# Substitutions at the interface of a nanobody and an acylphosphatase

The target was an acylphosphatase from the unclassified Parcubacteria group.

Target sequence, possibly a single domain: MAYEIRITVYGRVQGVFYRSWIKERADALGLTGYVRNDPDGSVTILAQGPEDAIEKFLRAAERGSRFSRVERIVHETIPIEKSTYADFRTL

Starting nanobody, numbered sequentially along the chain: QVQLQESGGGLVQAGGSLRLSCAASGRSFSIDDMGWFRQAPGKEREFVAAIDWDTGRANYADSVKGRFTISRDNAKNTVYLQMNSLKPEDTAVYYCAAAAHLSPTSLRFYWGQGTQVTVSS

Modelled complex:
């Protein structure tokens, strides 16, 4: 069974190489989906994969890159039949 | 592949100014973030400043806020660091860094060769 997590990250998370950190972690965990900067200064992440990989990924997103400061994170995980993304992209 | 070329380093007296430039070049790439790191002898490389390429949102290390300004020229794929009120503690090799796509799935982090900044008292 695969899962999909949607994460919104608030704090000092744009202009600090956060998206590249997320991309690196997603690729290392074999996750597909995307990460993007939002106009309000937050970052949205959508990731799909096994539950264990999703849990590790969420902890990485909460920790952030060395230069970011994650102040608040909101997330929701749902089960899915199969992945709907072929890779992990930065938008 | 993306290549980064720094310029503008040198020797300057305390209180002086320098302007660093870093041009990104290569075939078919787009930049997400660009910025500057520095490394003094015997110390770890540390963050100085970075700019979000699309929005222009900038962030600075606390030690340089108010003295350093990062800016970009999107047309030239170039980032600048204006360094004012320089202190001997700013002495370091300054490295340009970029996070850039070659394709939607090929985001990579690139480093320049570094440029020496020496601030004499």
């Amino acid at each position: 069974m695969a899962y999909e997590i949607r994460i919104t990250v608030y704090g000092r998370v744009q202009g600090v190489f956060y998206r590249s950190w997320i991309k690196e972690r997603a690729d290392a965990l074999g996750l597909t989906g995307y990460v993007r900067n939002d106009p309000d200064g937050s970052v949205t992440i959508l990731a799909q994969g096994p539950e264990d990989a999703i849990e590790k990924f969420l902890r990485a997103a909460e920790r952030g890159s060395r230069f970011s400061r994650v102040e608040r994170i909101v997330h929701e995980t749902i089960p899915i039949e199969k992945s709907t993304y072929a890779d992990f992209r930065t938008l | 592949q993306v290549q980064l070329q720094e310029s503008g380093g040198g020797l300057v007296q305390a209180g002086g100014s320098l302007r660093l430039s870093c041009a990104a070049s290569g075939r078919s790439f787009s930049i997400d973030d660009m910025g500057w790191f520095r490394q003094a002898p015997g110390k770890e490389r540390e963050f100085v400043a970075a700019i979000d390429w699309d929005t222009g949102r900038a962030n600075y290390a606390d030690s340089v806020k108010g003295r350093f300004t990062i800016s970009r020229d999107n047309a030239k794929n170039t980032v600048y660091l204006q360094m004012n009120s320089l202190k001997p503690e700013d002495t370091a090799v300054y490295y340009c860094a970029a996070a850039a796509h070659l394709s939607p799935t090929s985001l990579r982090f690139y480093w320049g060769q570094g440029t020496q900044v020496t601030v004499s008292s």

All structures and binding effects described here were model predictions, and experiments might show otherwise.

## CDR3 along the target's helix and terminal loop

The first round tested T105K in CDR3, where threonine lay against the target's D87 and hydrogen-bonded through its backbone to the target's K23. Relative to the parent sequence (the best design so far), T105K seemed to leave predicted complex formation unaffected, and it was not kept. The variant could not be placed reliably on the target, so its contacts offered no explanation.

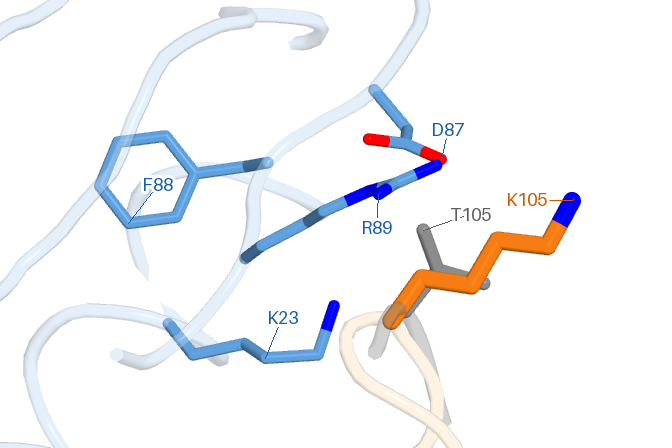
The T105K site beside target residues K23, D87, F88 and R89, with the old side chain in gray, the new one in orange and the target in blue. Only one of the repeated predictions is pictured each time, with dashes for its possible hydrogen bonds; the text goes by what most predictions agree on, which may be fewer bonds.

The second round introduced H101Y at a CDR3 histidine that rested on the target's T90. Applied to the parent sequence, it was predicted to disfavor binding and was discarded. The binding mode became uncertain, perhaps because the larger ring was hard to fit beside T90.

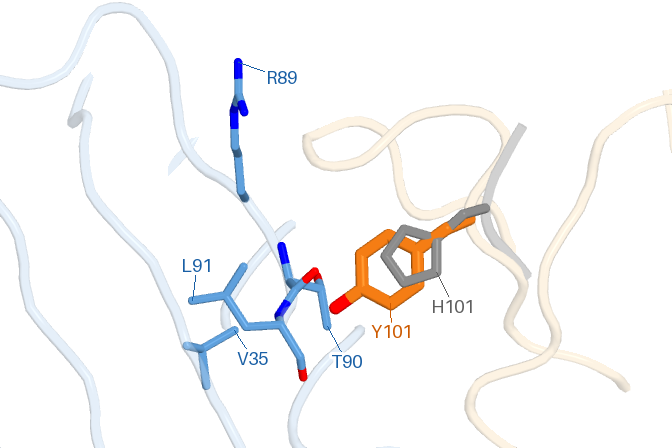
H101Y laid onto the earlier design's pose, with target residues V35, R89, T90 and L91.

The third round paired T105V/F109H, replacing the threonine beside the target's K23 and D87 and a phenylalanine that touched the target's F17. Given these substitutions, predicted binding rose, and both entered the parent sequence. V105 kept the threonine's contacts, while H109 lay against the target's S20 and hydrogen-bonded to both S20 and E24. A polar ring plausibly suited this polar helix face, although neither substitution was tested alone.

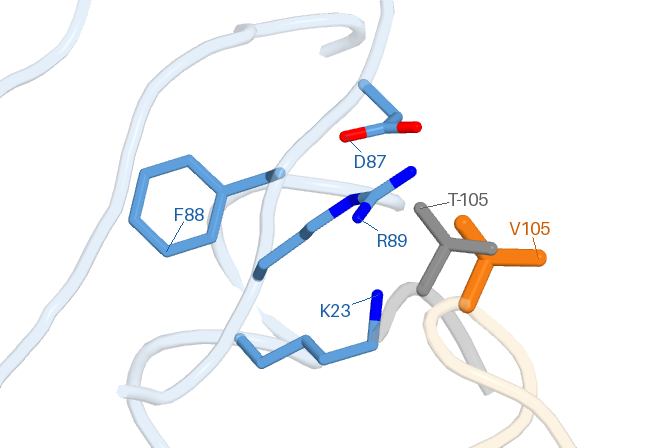
T105V with target residues K23, D87, F88 and R89.

## CDR2 and CDR3 around target residues R12 to K23

Round four made N59W in CDR2. The asparagine had lain against the target's R12 and V16 and formed a hydrogen bond with the backbone of its Q14. Relative to the parent sequence, N59W seemed to disfavor complex formation strongly in the model, and it was rejected. No dependable pose emerged. A bulky indole probably could not reproduce the small amide's close fit to this loop.

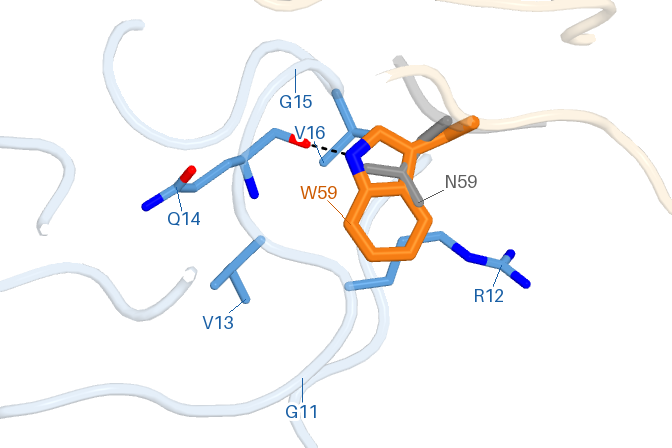
N59W with target residues G11 through V16.

Round five tested L107F, at a CDR3 leucine in contact with the target's helical S20 and K23. Applied to the parent sequence, L107F disfavored modelled binding and was set aside. The ring kept both contacts and reached the target's T90, and the binder's D33 gained a hydrogen bond to the backbone of the target's F17. However, the binder's V105 lost its backbone hydrogen bond to K23, suggesting that the extra bulk had shifted CDR3.

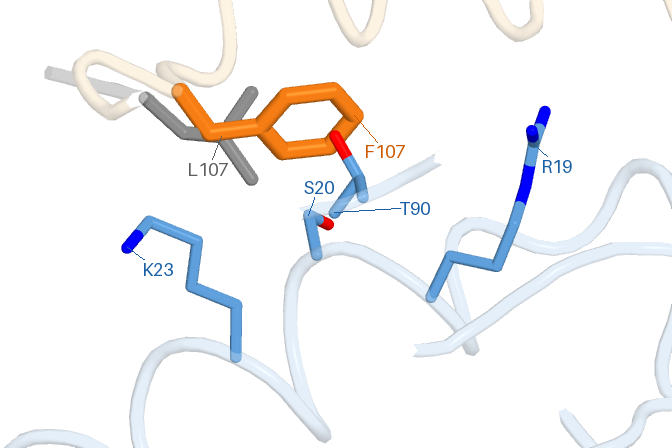
L107F with target residues R19, S20, K23 and T90.

In round six, A97V replaced an alanine at the base of CDR3 that only grazed the target's F17. Predicted binding stayed about level, and the parent sequence was retained. Valine made fuller contact with F17, but the binder's framework residue F37 lost its own, so one contact may simply have displaced another.

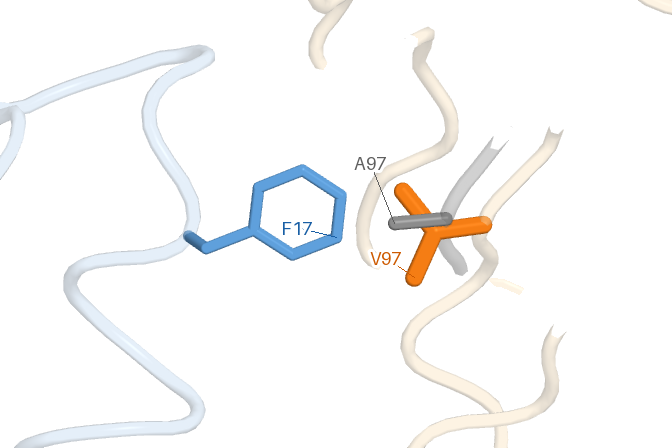
A97V with target residue F17.

Round seven combined N59R/A97M, changing the asparagine on the target's R12, Q14 and V16 together with the alanine near its F17. Relative to the parent sequence, the pair seemed to disfavor computed complex formation, and neither was kept. The variant had no reliable pose. An arginine beside R12 could have introduced repulsion while sacrificing the amide's hydrogen bond, but a contribution from methionine could not be excluded.

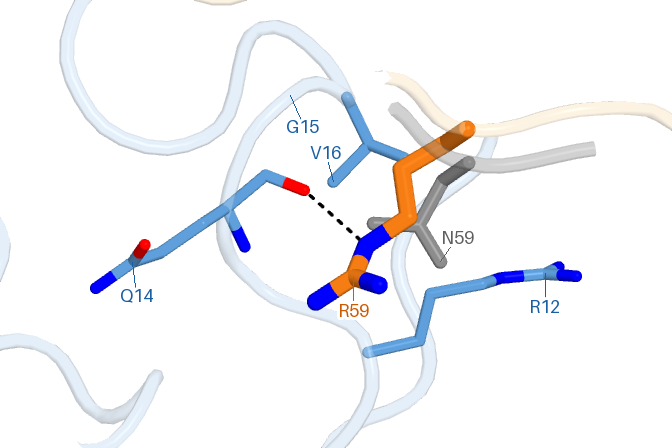
N59R with target residues R12, Q14, G15 and V16.

Round eight tried L107V at the leucine lying on the target's S20 and K23. Applied to the parent sequence, it was predicted to be roughly binding-neutral, and leucine stayed. Valine preserved both contacts, although a salt bridge between the binder's E44 and the target's R66 disappeared. The helix surface apparently accepted a smaller aliphatic group more readily than an aromatic ring.

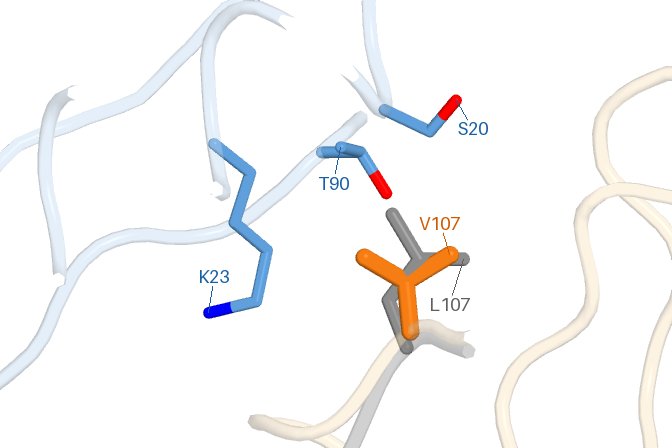
L107V with target residues S20, K23 and T90.

Round nine introduced A97R at the alanine just within reach of the target's F17. With this substitution, predicted binding rose, and the variant became the parent sequence. R97 lay against F17 and, unlike valine, did so without costing the binder's F37 its contact. Arginine's flexible chain and flat cationic end can both associate with an aromatic ring, which may explain the gain.

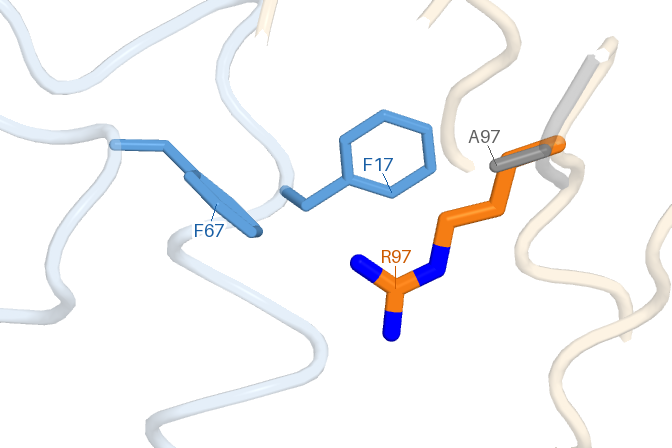
A97R with target residues F17 and F67.

## The surroundings of target residues F17 and R19

Round ten tested D52R/A98G. In CDR2, D52 had formed a salt bridge with the target's R19 and a hydrogen bond with its N37, while A98 in CDR3 scarcely met its F17. Relative to the parent sequence, the pair seemed to disfavor predicted complex formation strongly and was discarded. The model found no convincing pose. Reversing the charge opposite R19 was the likelier cause, although glycine might also have loosened CDR3.

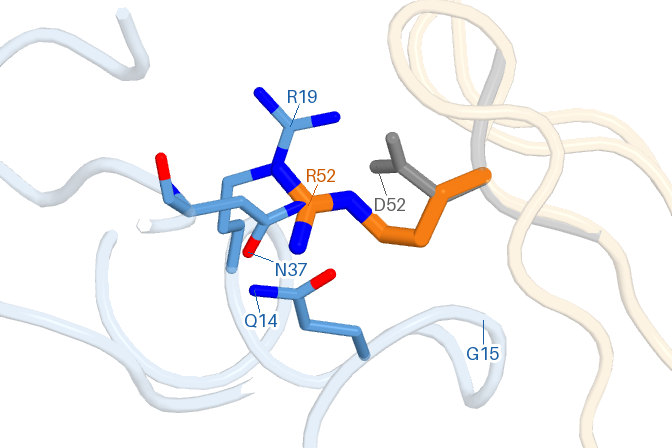
D52R laid onto the earlier design's pose, with target residues Q14, G15, R19 and N37.

Round eleven made I51V/A99F, at a CDR2 isoleucine in marginal contact with the target's G15 and a CDR3 alanine set against its F17. Applied to the parent sequence, these substitutions greatly disfavored modelled binding, and both were dropped. The variant could not be positioned with confidence. A phenyl ring at position 99 may have filled the space that F17 needed, though its effect was not separated from that of I51V.

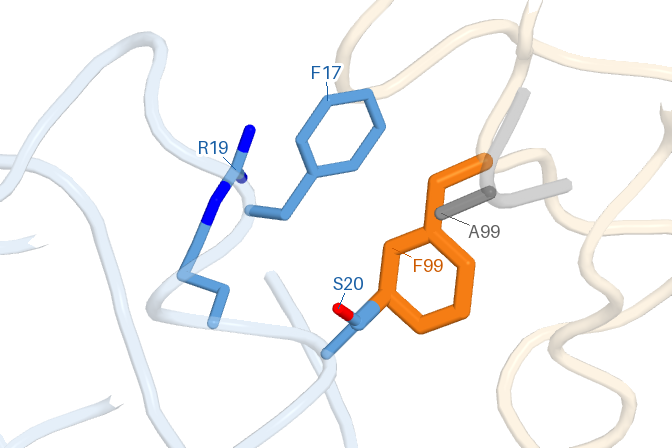
A99F with target residues F17, R19 and S20.

Round twelve joined D33S/L107F. In CDR1, D33 had touched the target's F17 and hydrogen-bonded to its backbone, while L107 lay on the target's S20 and K23. Given this pair, predicted binding dropped sharply, and the parent sequence stood. No trustworthy pose was obtained. L107F had already been unfavorable alone and probably contributed again, but this round could not establish what serine did.

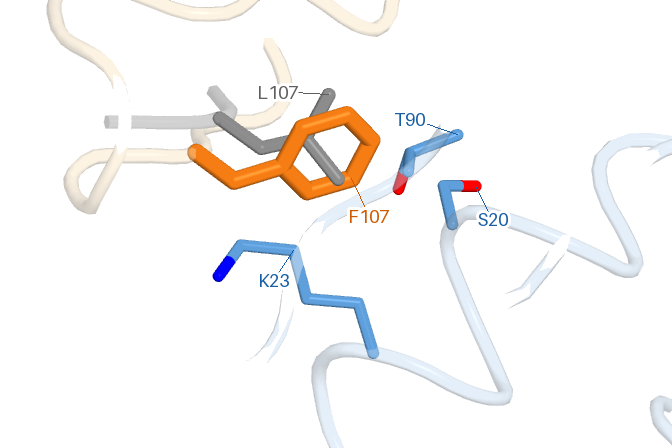
L107F with target residues S20, K23 and T90.

## CDR3 and CDR1 between target T90 and the helix

Round thirteen tested H101N, at a histidine that by then hydrogen-bonded to the target's T90. Relative to the parent sequence, H101N seemed to favor complex formation in the model, and it was carried forward. Asparagine kept that hydrogen bond, while the binder's Y60 lost a backbone hydrogen bond to the target's R12. The contacts alone did not explain the gain, but together with H101Y the result suggested a preference for a compact polar side chain.

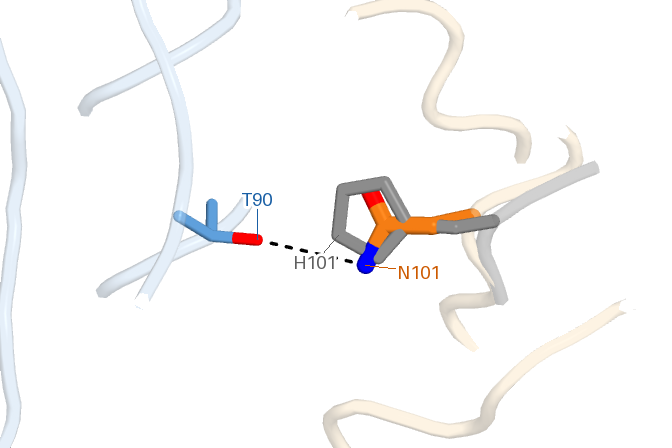
H101N with target residue T90.

Round fourteen introduced L107R/H109D, replacing the leucine on the target's S20 and K23 and the histidine hydrogen-bonded to its E24. Applied to the parent sequence, the pair was predicted to disfavor binding strongly and was rejected. Both new residues hydrogen-bonded to S20, but R107 came close to the target's positive R19, and D109 to the negative E24. Elsewhere, the binder's D33 gained a salt bridge with R19, while its D32 and T55 lost hydrogen bonds to the target's T90 and Q14, respectively. Repulsion between like charges probably outweighed the new contacts, though the share of each substitution remained unknown.

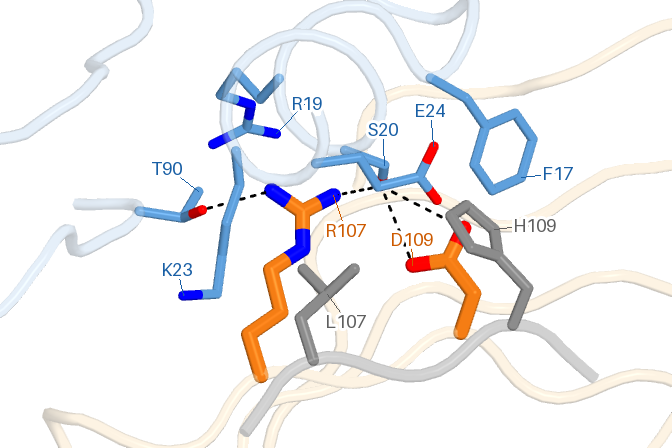
L107R/H109D with target residues F17, R19, S20, K23, E24 and T90.

Round fifteen combined D32L/T55N. In CDR1, D32 had lain against the target's R19, bonded to it through the backbone and hydrogen-bonded to the target's T90; in CDR2, T55 had hydrogen-bonded to the target's Q14. With both substitutions, predicted binding rose, and they joined the parent sequence. L32 kept the backbone bond and rested on R19 and T90, while N55 maintained the bond to Q14. The binder's H109 engaged the target's S20 and E24 more fully, although the binder's D54 lost a salt bridge with R19. Leucine may have suited the nonpolar portions of R19 and T90, but the gain belonged to the pair.

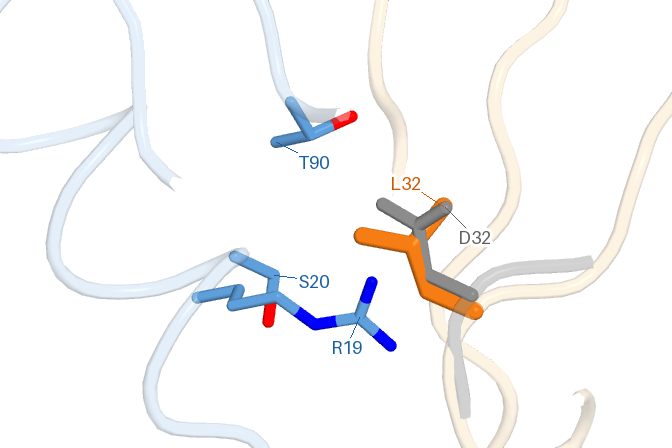
D32L with target residues R19, S20 and T90.

Round sixteen tested D33S alone, at the CDR1 aspartate lying against the target's F17. Relative to the parent sequence, it seemed to favor predicted complex formation and was adopted. Serine kept the contact with F17. The binder's L32 now reached the target's S20, its F47 met the target's V16, and its D52 hydrogen-bonded to the backbone of the target's G15. A small, uncharged residue beside the ring may have let the surfaces settle closer. The failure in round twelve therefore more likely reflected L107F, the combination or the different parent sequence.

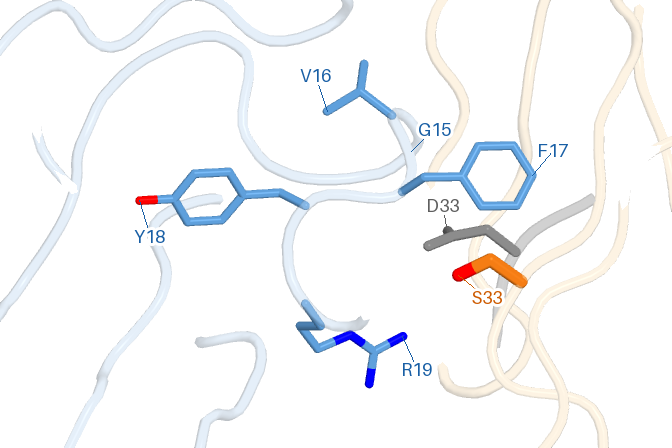
D33S with target residues G15, V16, F17, Y18 and R19.

## The interface as a whole

The best design carried D32L/D33S/T55N/A97R/H101N/T105V/F109H. Its predicted binding was far better than that of the starting nanobody, and its interface was modelled with confidence.

Final sequence: QVQLQESGGGLVQAGGSLRLSCAASGRSFSILSMGWFRQAPGKEREFVAAIDWDNGRANYADSVKGRFTISRDNAKNTVYLQMNSLKPEDTAVYYCRAAANLSPVSLRHYWGQGTQVTVSS

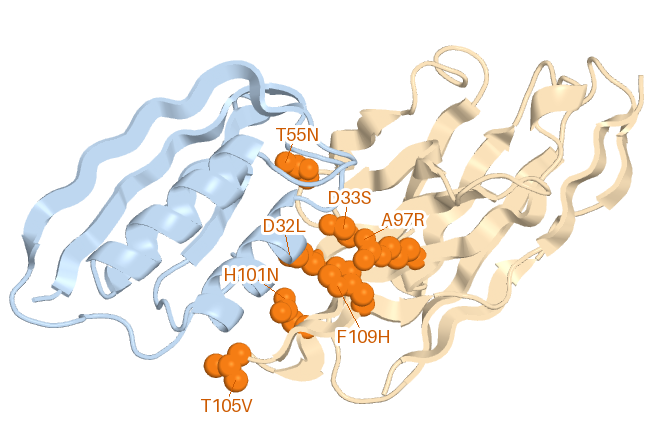
The final complex, with the target in pale blue, the binder in pale orange and side chains that differ from the start as orange spheres.

The predictions favored a binder that enclosed the target's F17, using aromatic F37, small residues at positions 33, 50 and 99, and a long arginine at 97. Beside this site, the binder's F37 and F47 covered the target's F67. The target's R19 was met by acidic D52 and D54, whose salt bridge was present again in the final model, and by the backbone and aliphatic side chain of L32. Along the target's R12 to V16 segment, the favored design placed a compact amide at 59, with N55 and R57 hydrogen-bonding to Q14.

In CDR3, the predictions favored a small polar residue at 101 for the target's T90, a modest aliphatic residue at 107 for its S20 and K23, and histidine at 109 for its S20 and E24. The backbone of the binder's V105 also bonded to K23. They argued against large aromatic rings at binder positions 59, 101 and 107. On the less certain evidence of paired substitutions, they also argued against bulk at 99, positive charge near the target's R12 or R19, and negative charge near its E24.